Q: The target is 7,8-dihydroneopterin aldolase from Cyanophyceae, with this sequence: MDILHVKGIRGYGYTGYFDAEQSLGQWFEVDLTFWLDLSVAGKSDDLDDTLDYGQAATITQEIIKTSKFKMVERLADAIATAMLDLDPVDKVKVCLTKCQPPIPEFEGEIQLEIVRSRS

The starting binder is an antibody Fv: VH: EVQLVQSGAEVKKPGASVKVSCKASGYSFKIHNISWVRQAPGQRLEWMGYIIIIINDTKYNEKFTGRVTITRDTSASTAYMELSSLRSEDTAVYYCARYGDTDNPELQFTLAYWGQGTLVTVSS VL: DIQMTQSPSSLSASVGDRVTITCRASQDIYNKLNWYQQKPGKAPKLLLYYASSLESGVPSRFSGSGSGTDYTLTISSLQPEDFATYFCQQTFGDELTFGGGTKVEIK

This is the structural model for those sequences.
């Protein structure tokens, strides 16, 4: 299994439990890790034989922007679900970060990492 | 341009089901969500639910829980609303509506584009 | 569930009149409020979003104001084509809800 990374996908979203998160929104950052077979594209030099990573980034951004979930776990799962619908993805890891979580006196970030596979 | 074209009027008996289609064109179907809204004669608009097209996830108005099912077929760029166990008070015009441009945070949760409506009449 | 109370339910006005319609939410909706125009037999048409932002192609005689729970649609000089029913709608909550509507009729 080969690996492809798509890192630094940023989107402004309204997923969150608190009213302030739902009303004001916040920045999210997503890193995607794909497990797939890249051997066909490596030989054919054909765009149709590989993952459309531009589409993967765009879809991820749109899910972040348009979703109004309560929990970041649900947002990450939604992103993973959409990624697994892309050819030729077998397995995906979604690393979702709240870049500036609204926690008083906390200067760090909150990061969730999940892994999902086709059956 | 964005267009939502709905299936034609239906006449149903109480207890039956109806399935209304909404064919979308002029935009990337997967990335824009769709709501269903109905209006009984002389009544206010009533939100029935929406679907997140890209992940096939739905949220319903609790009033319709157990009776409404919203689905989509991405290859046909079509959303569907099915209402079961029809009653005479379900007589209404049913609309599909698409949310606004996702790059505009003020508009993206707004029903900006509407289908022409589908009259469903429930009578014995 | 966020309830939307719209007033008046109807009004009569003449061409050129200033018309004001109000909408009250059962809780703060953070300006996430839309206004729609609906003519008989037609789908609703978006006029304003985010309380005061004018949709493309909507005449400047339409304006919106308000915050918190109280919102207002104003038509500065009523035109013949403005006789219709107007609805507010909130988008903050998990479920979208509409006001009861205001029918604007010719006097």
């Amino acid at each position: 299994m080969d690996i492809l990374h798509v890192k630094g996908i940023r989107g402004y979203g309204y997923t969150g439990y608190f009213d302030a998160e739902q009303s004001l929104g916040q920045w999210f950052e997503v890193d995607l890790t794909f497990w797939l077979d890249l051997s066909v594209a490596g030989k054919s030099d054909d765009l149709d034989d590989t993952l459309d990573y531009g589409q993967a980034a765009t879809i991820t951004q749109e899910i972040i922007k348009t979703s109004k979930f309560k929990m970041v776990e649900r947002l990450a799962d939604a992103i993973a679900t959409a990624m697994l619908d892309l050819d030729p993805v077998d397995k995906v890891k979604v690393c979702l970060t709240k870049c500036q979580p609204p926690i008083p006196e906390f200067e760090g970030e909150i990061q969730l990492e999940i892994v999902r596979s086709r059956s | 341009e964005v267009q939502l074209v709905q299936s034609g009027a239906e006449v149903k008996k109480p207890g039956a089901s109806v399935k209304v289609s909404c064919k979308a064109s002029g935009y990337s179907f997967k990335i824009h969500n769709i709501s269903w809204v109905r209006q009984a004669p002389g009544q206010r608009l009533e939100w029935m639910g929406y679907i997140i097209i890209i992940i096939n996830d739905t949220k319903y108005n609790e009033k319709f829980t157990g009776r409404v099912t919203i689905t989509r077929d991405t290859s046909a760029s079509t959303a569907y609303m099915e209402l079961s166990s029809l009653r005479s008070e379900d007589t209404a015009v049913y609309y599909c509506a698409r949310y606004g441009d996702t790059d505009n945070p003020e508009l993206q949760f707004t029903l900006a584009y509407w289908g022409q409506g589908t009259l469903v009449t429930v009578s014995s | 569930d966020i309830q939307m109370t719209q007033s008046p339910s109807s009004l009569s006005a003449s061409v050129g009149d200033r018309v004001t319609i109000t909408c009250r939410a059962s809780q703060d909706i953070y300006n996430k409020l839309n206004w729609y125009q609906q003519k008989p037999g037609k789908a609703p048409k978006l006029l304003l979003y985010y309380a005061s932002s004018l949709e493309s192609g909507v005449p400047s005689r339409f304006s919106g104001s308000g915050s918190g729970t109280d919102y207002t649609l104003t038509i500065s000089s009523l035109q013949p084509e403005d006789f219709a029913t107007y609805f507010c709608q909130q988008t903050f909550g998990d479920e979208l809800t509409f006001g009861g509507g205001t029918k604007v009729e010719i006097k």

Where do they meet?

A: Mainly along the target helix carrying E62, K65 and T66 and the following loop with K68 and F69. The light chain also reaches target Q22 and S23. Numbering runs sequentially along each chain, not by an antibody scheme. All structures and binding effects here are computed, not measured.

Q: Round 1 is I to T at heavy position 52. What happens?

A: In CDR-H2, the isoleucine rests against target F69. The mutant ranks lower, so the start remains the baseline, the best design so far. Threonine only grazes target T66, and the lost hydrophobic contact may be the cost.

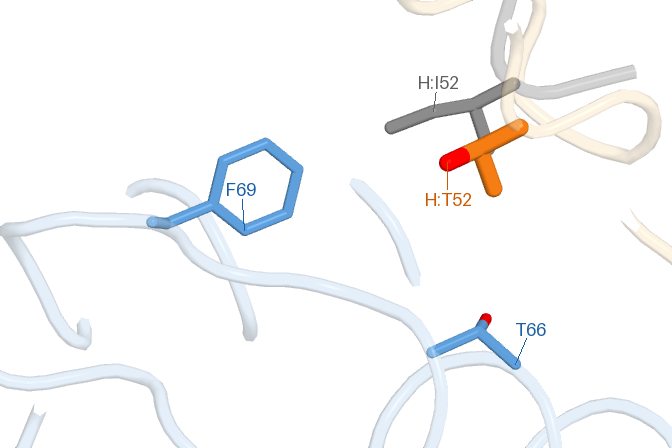
I to T at heavy position 52, with the old side chain gray, the new one orange, and target T66 and F69 blue. These views use one predicted model apiece and draw its polar contacts as dashes; the text goes by what most predictions agree on, which may be fewer bonds.

Q: What about G to R at light position 93 in round 2?

A: This CDR-L3 glycine hydrogen-bonds through its backbone to target K68. The mutation is predicted to be harmless but no help, and is not kept. Arginine makes a salt bridge with target D19 and a hydrogen bond to target Q22, while light D94 loses its bridge to target K70 and heavy I31 leaves target E62. Gains and losses may cancel.

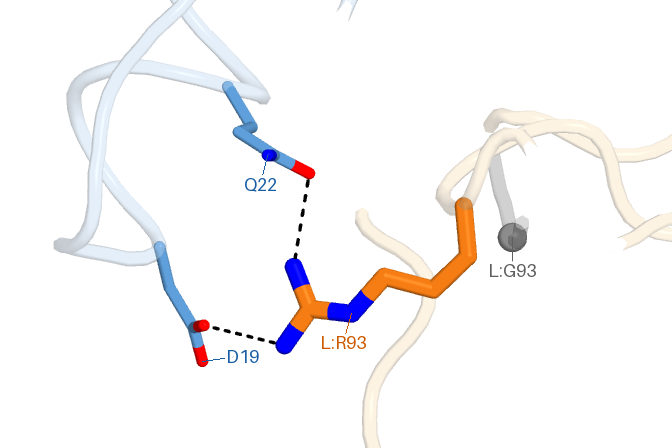
G to R at light position 93, with target D19 and Q22.

Q: And round 3, Y to V at light position 30?

A: The tyrosine, in CDR-L1, lies against target S23. The modelled interaction gets weaker. Valine, probably too short, finds no steady partner, and light F92 also loses contact with target Q22.

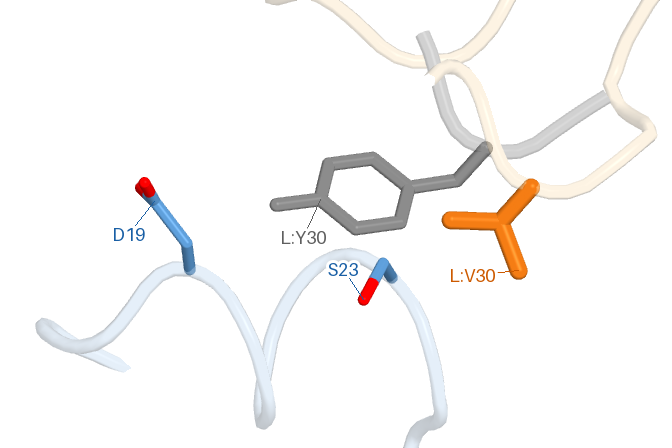
Y to V at light position 30, with target D19 and S23.

Q: Round 4 tries Y to H at light position 30. How does that fare?

A: Replacing the same tyrosine on target S23, it too ranks lower than the baseline, so tyrosine stays. Histidine meets target L24 instead, and heavy I52 shifts from target F69 to S67. In this baseline, neither smaller residue seems able to stand in for the tyrosine ring.

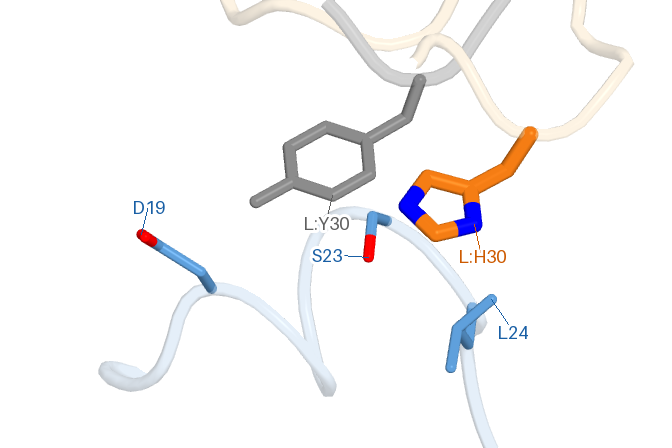
Y to H at light position 30, with target D19, S23 and L24.

Q: Round 5 combines K to N at heavy position 30, I to Q at heavy position 55 and D to E at light position 94. What follows?

A: Heavy K30 and light D94 form salt bridges with target D85 and K70 respectively, and heavy I55 sits on target A78 and A82. The set is expected to reduce affinity and is dropped. The binder takes a different pose: glutamine contacts target Y12 and bonds to its backbone, asparagine skims target W27, and glutamate hardly reaches target D19 and S23. Losing charge pairs and a hydrophobic contact together may unseat it, but no single mutation can be blamed.

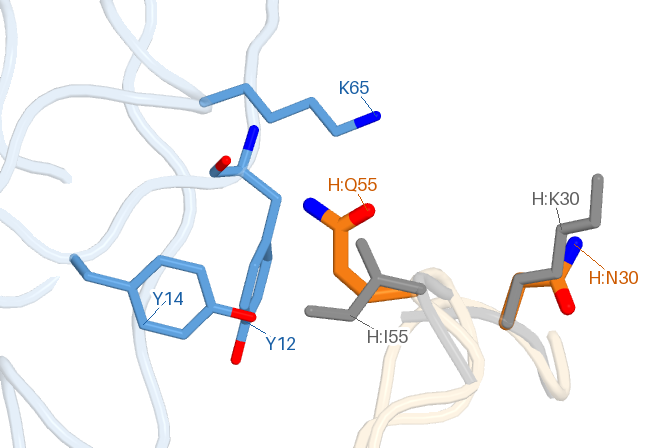
I to Q at heavy position 55 and K to N at heavy position 30, with the old binder laid onto the new pose beside target Y12, Y14 and K65.

Q: Round 6 has Q to V at heavy position 108, F to W at heavy position 109 and G to R at light position 93. What is predicted?

A: In CDR-H3, heavy Q108 bonds to the backbone of target K65, and heavy F109 lies against target Y14, T66 and K68. Light G93 has its backbone bond to target K68. The combination ranks higher and becomes the baseline.

Tryptophan keeps the phenylalanine's partners and adds target S67, valine brushes target Y14 and K65, and arginine again engages target D19 and Q22. Heavy N33 also gains a hydrogen bond to the backbone of target T66. The larger ring plausibly fills the site better, but only the arginine has been tried alone, with no clear effect, so the credit belongs to the set.

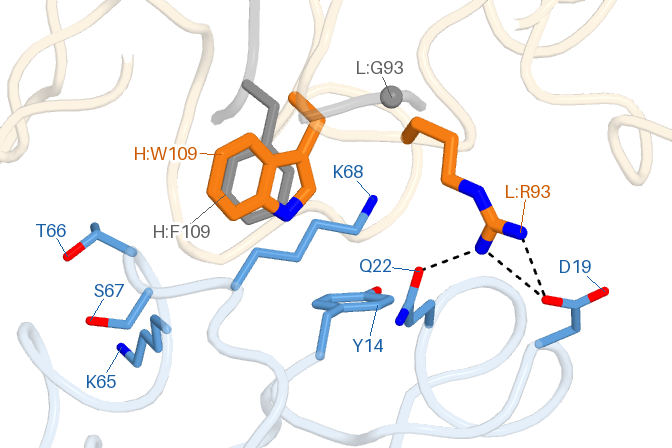
F to W at heavy position 109 and G to R at light position 93, with target Y14, D19, Q22 and K65 through K68.

Q: What does I to F at heavy position 31 do in round 7?

A: This CDR-H1 isoleucine touches target E62. The modelled interaction gets stronger, and the mutation is carried forward. Phenylalanine covers both target T58 and E62, about a helical turn apart, which suggests that its broad ring suits the face of the helix.

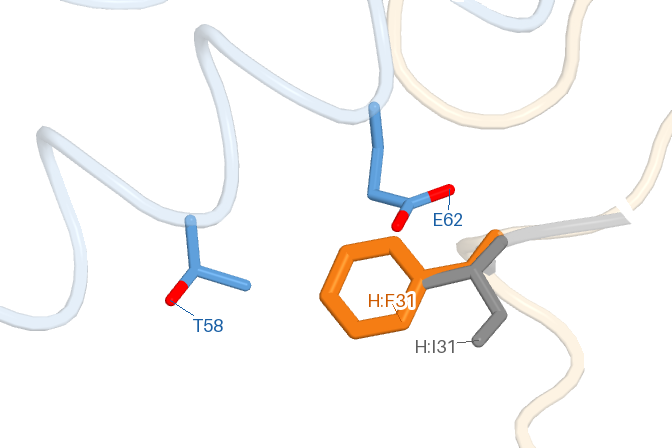
I to F at heavy position 31, with target T58 and E62.

Q: And V to K at heavy position 108 in round 8?

A: Valine has only glancing contact with target Y14 and K65. The mutation is predicted to be very harmful, so valine stays. Lysine leans on target Y14 and bonds to the backbone of target K65, contacts that do not explain the drop. One possibility is that a positive charge, which glutamine and valine both lack, is unwelcome beside target K65.

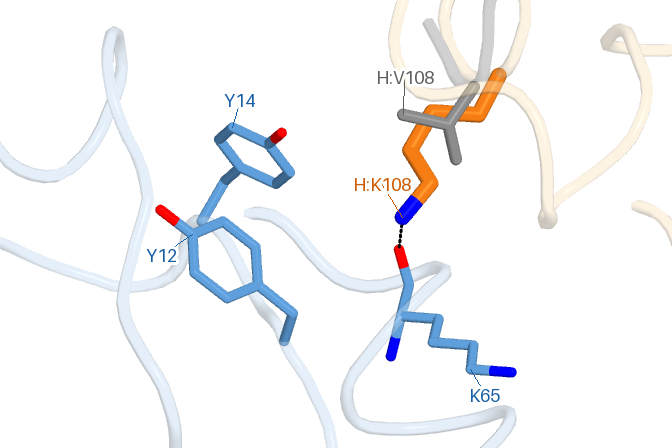
V to K at heavy position 108, with target Y12, Y14 and K65.

Q: Round 9 makes three heavy mutations: I to R at position 52, I to V at position 55 and T to R at position 102. How do they do?

A: In the baseline, heavy I52 touches target S67 and F69, and heavy I55 touches target I63. Heavy T102 hydrogen-bonds to target E62 and rests on target K65 and T66. The design ranks lower and is set aside.

Heavy R52 bonds to target T66 and S67, and valine stays on target I63. Heavy R102 pairs with target E62 but sits near the like charge of target K65, while heavy D57 loses its salt bridge to target R74. Repulsion and lost contacts may outweigh the new bonds, though the mutations cannot be judged separately.

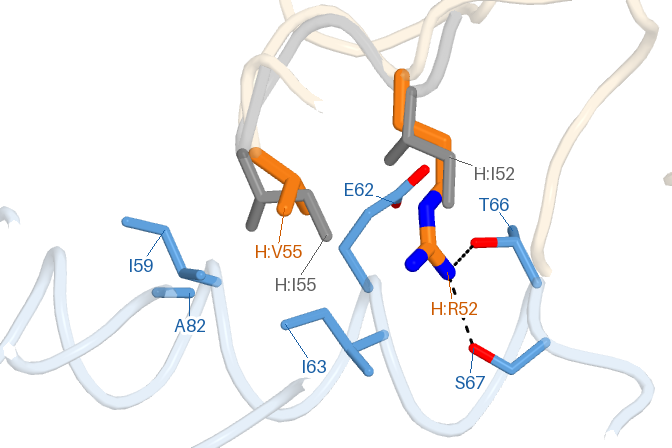
I to R at heavy position 52 and I to V at heavy position 55, with the old binder laid onto the new pose beside target I59, E62, I63, T66, S67 and A82.

Q: Round 10 applies I to T at heavy position 52 to the current baseline. What happens?

A: The isoleucine lies against target S67 and F69. This time the mutation is expected to enhance affinity, and it is kept. Threonine settles on target T66, heavy D57 picks up target F69, and heavy V108 closes on target Y14. Light Y30 loses its contacts with target D19 and S23. Since this mutation ranks lower in round 1, the smaller side chain apparently helps only alongside the changes adopted since.

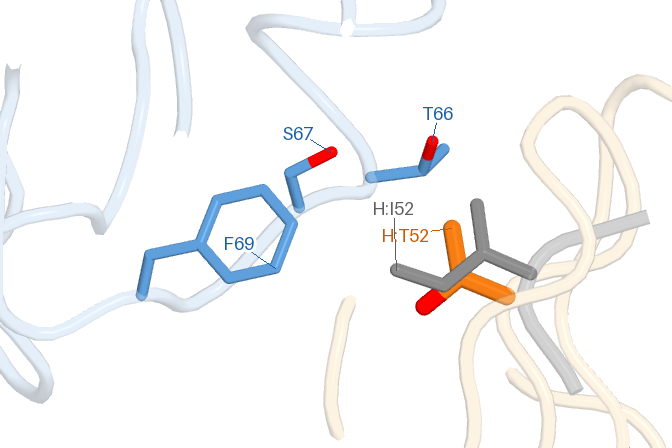
I to T at heavy position 52, with target T66, S67 and F69.

Q: How about round 11, N to L at heavy position 33?

A: The CDR-H1 asparagine hydrogen-bonds to the backbone of target T66. With leucine the modelled interaction gets weaker, and the baseline stands. Leucine still touches target T66, but its side chain cannot hydrogen-bond, which is the likely cost.

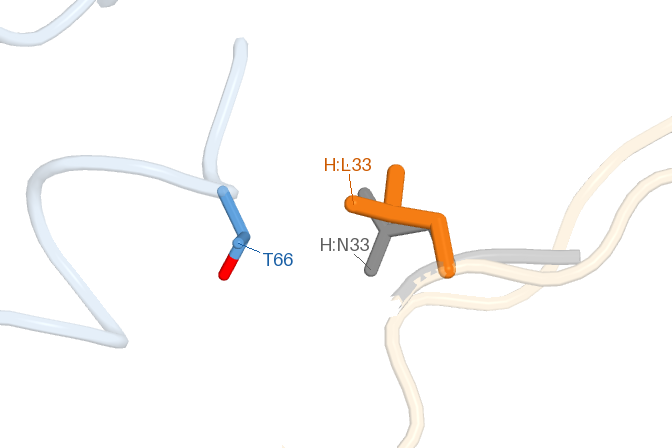
N to L at heavy position 33, with target T66.

Q: Round 12 brings N to K at heavy position 33, I to M at heavy position 54 and R to L at light position 93. What is the result?

A: Heavy N33 has that bond to target T66, heavy I54 sits on target I59 and I63, and light R93 pairs with target D19. The design ranks far lower and is discarded. Methionine keeps both partners, but lysine touches target T66 without the bond, and leucine only skims target D19. Light D94 also loses a salt bridge to target K68. The combined loss of polar contacts is a plausible cause.

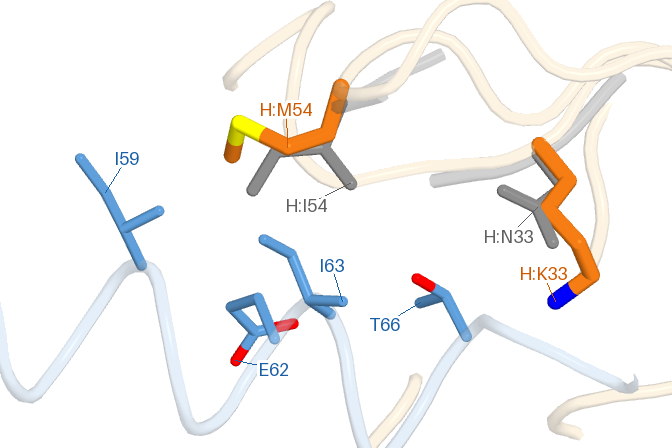
I to M at heavy position 54 and N to K at heavy position 33, with target I59, E62, I63 and T66.

Q: And F to Y at light position 92 in round 13?

A: This CDR-L3 ring rests on target D19 and S23. The mutant ranks about the same, so phenylalanine stays. Tyrosine makes the same contacts, and its hydroxyl seems to add nothing.

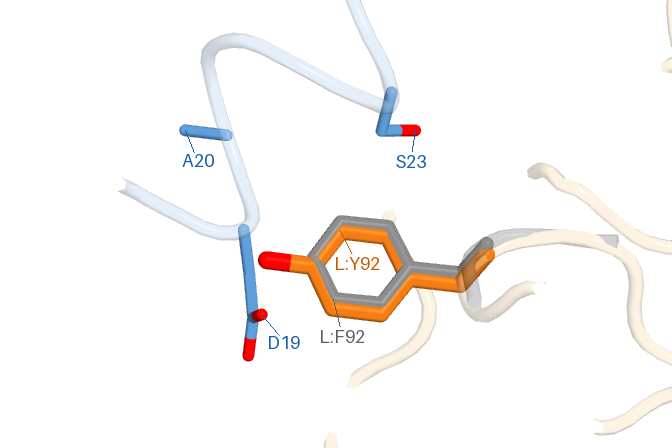
F to Y at light position 92, with target D19, A20 and S23.

Q: What about W to Y at heavy position 109 in round 14?

A: Tryptophan lies against target Y14, T66 and K68. The mutation is predicted to be harmful and is not adopted. Tyrosine keeps those partners and bonds to the backbone of target K65 and S67, yet heavy N33 and heavy T52 both lose their hold on target T66. The new bonds may come at the price of the surrounding fit.

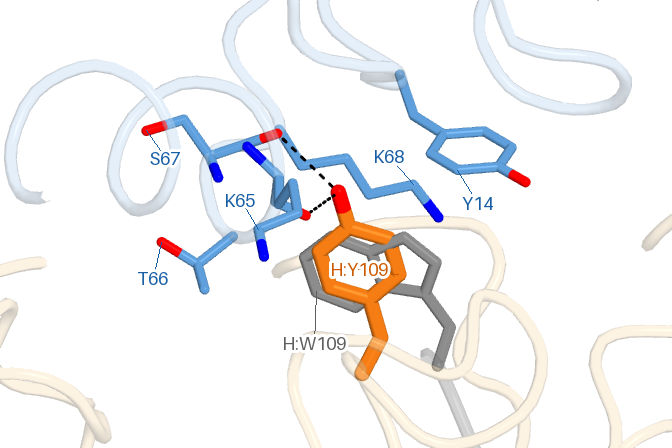
W to Y at heavy position 109, with target Y14 and K65 through K68.

Q: Which design is best overall?

A: The one from round 10, which ranks far higher than the start and has a confidently predicted interface. It carries heavy F31, T52, V108 and W109, plus light R93: VH: EVQLVQSGAEVKKPGASVKVSCKASGYSFKFHNISWVRQAPGQRLEWMGYITIIINDTKYNEKFTGRVTITRDTSASTAYMELSSLRSEDTAVYYCARYGDTDNPELVWTLAYWGQGTLVTVSS VL: DIQMTQSPSSLSASVGDRVTITCRASQDIYNKLNWYQQKPGKAPKLLLYYASSLESGVPSRFSGSGSGTDYTLTISSLQPEDFATYFCQQTFRDELTFGGGTKVEIK

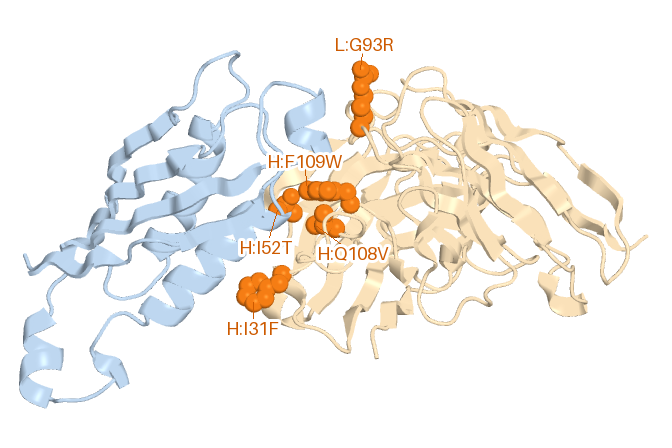
The final complex, with the target pale blue, the binder pale orange and the side chains that differ from the start as orange spheres.

Q: So what does this target want from a binder?

A: Along the target helix, the predictions favor an aromatic ring at heavy 31 over target T58 and E62, and hydrophobic residues at heavy 54 and 55 around target I63. At target T66 they favor a hydrogen-bonding asparagine at heavy 33 and tryptophan at heavy 109, which also reaches target Y14 and K68. In that setting, a small threonine suits heavy 52.

Polar contacts surround this core. Heavy T102 bonds to target E62, and salt bridges join heavy D57 to target R74, heavy D103 to target K65, light R93 to target D19 and light D94 to target K68. Light 92 accepts phenylalanine or tyrosine.

The predictions argue against lysine at heavy 108, tyrosine at heavy 109, losing the hydrogen bond at heavy 33 and, at least in the starting design, shrinking light Y30. Arginines at heavy 52 and 102 are suspect, though tried only in combination.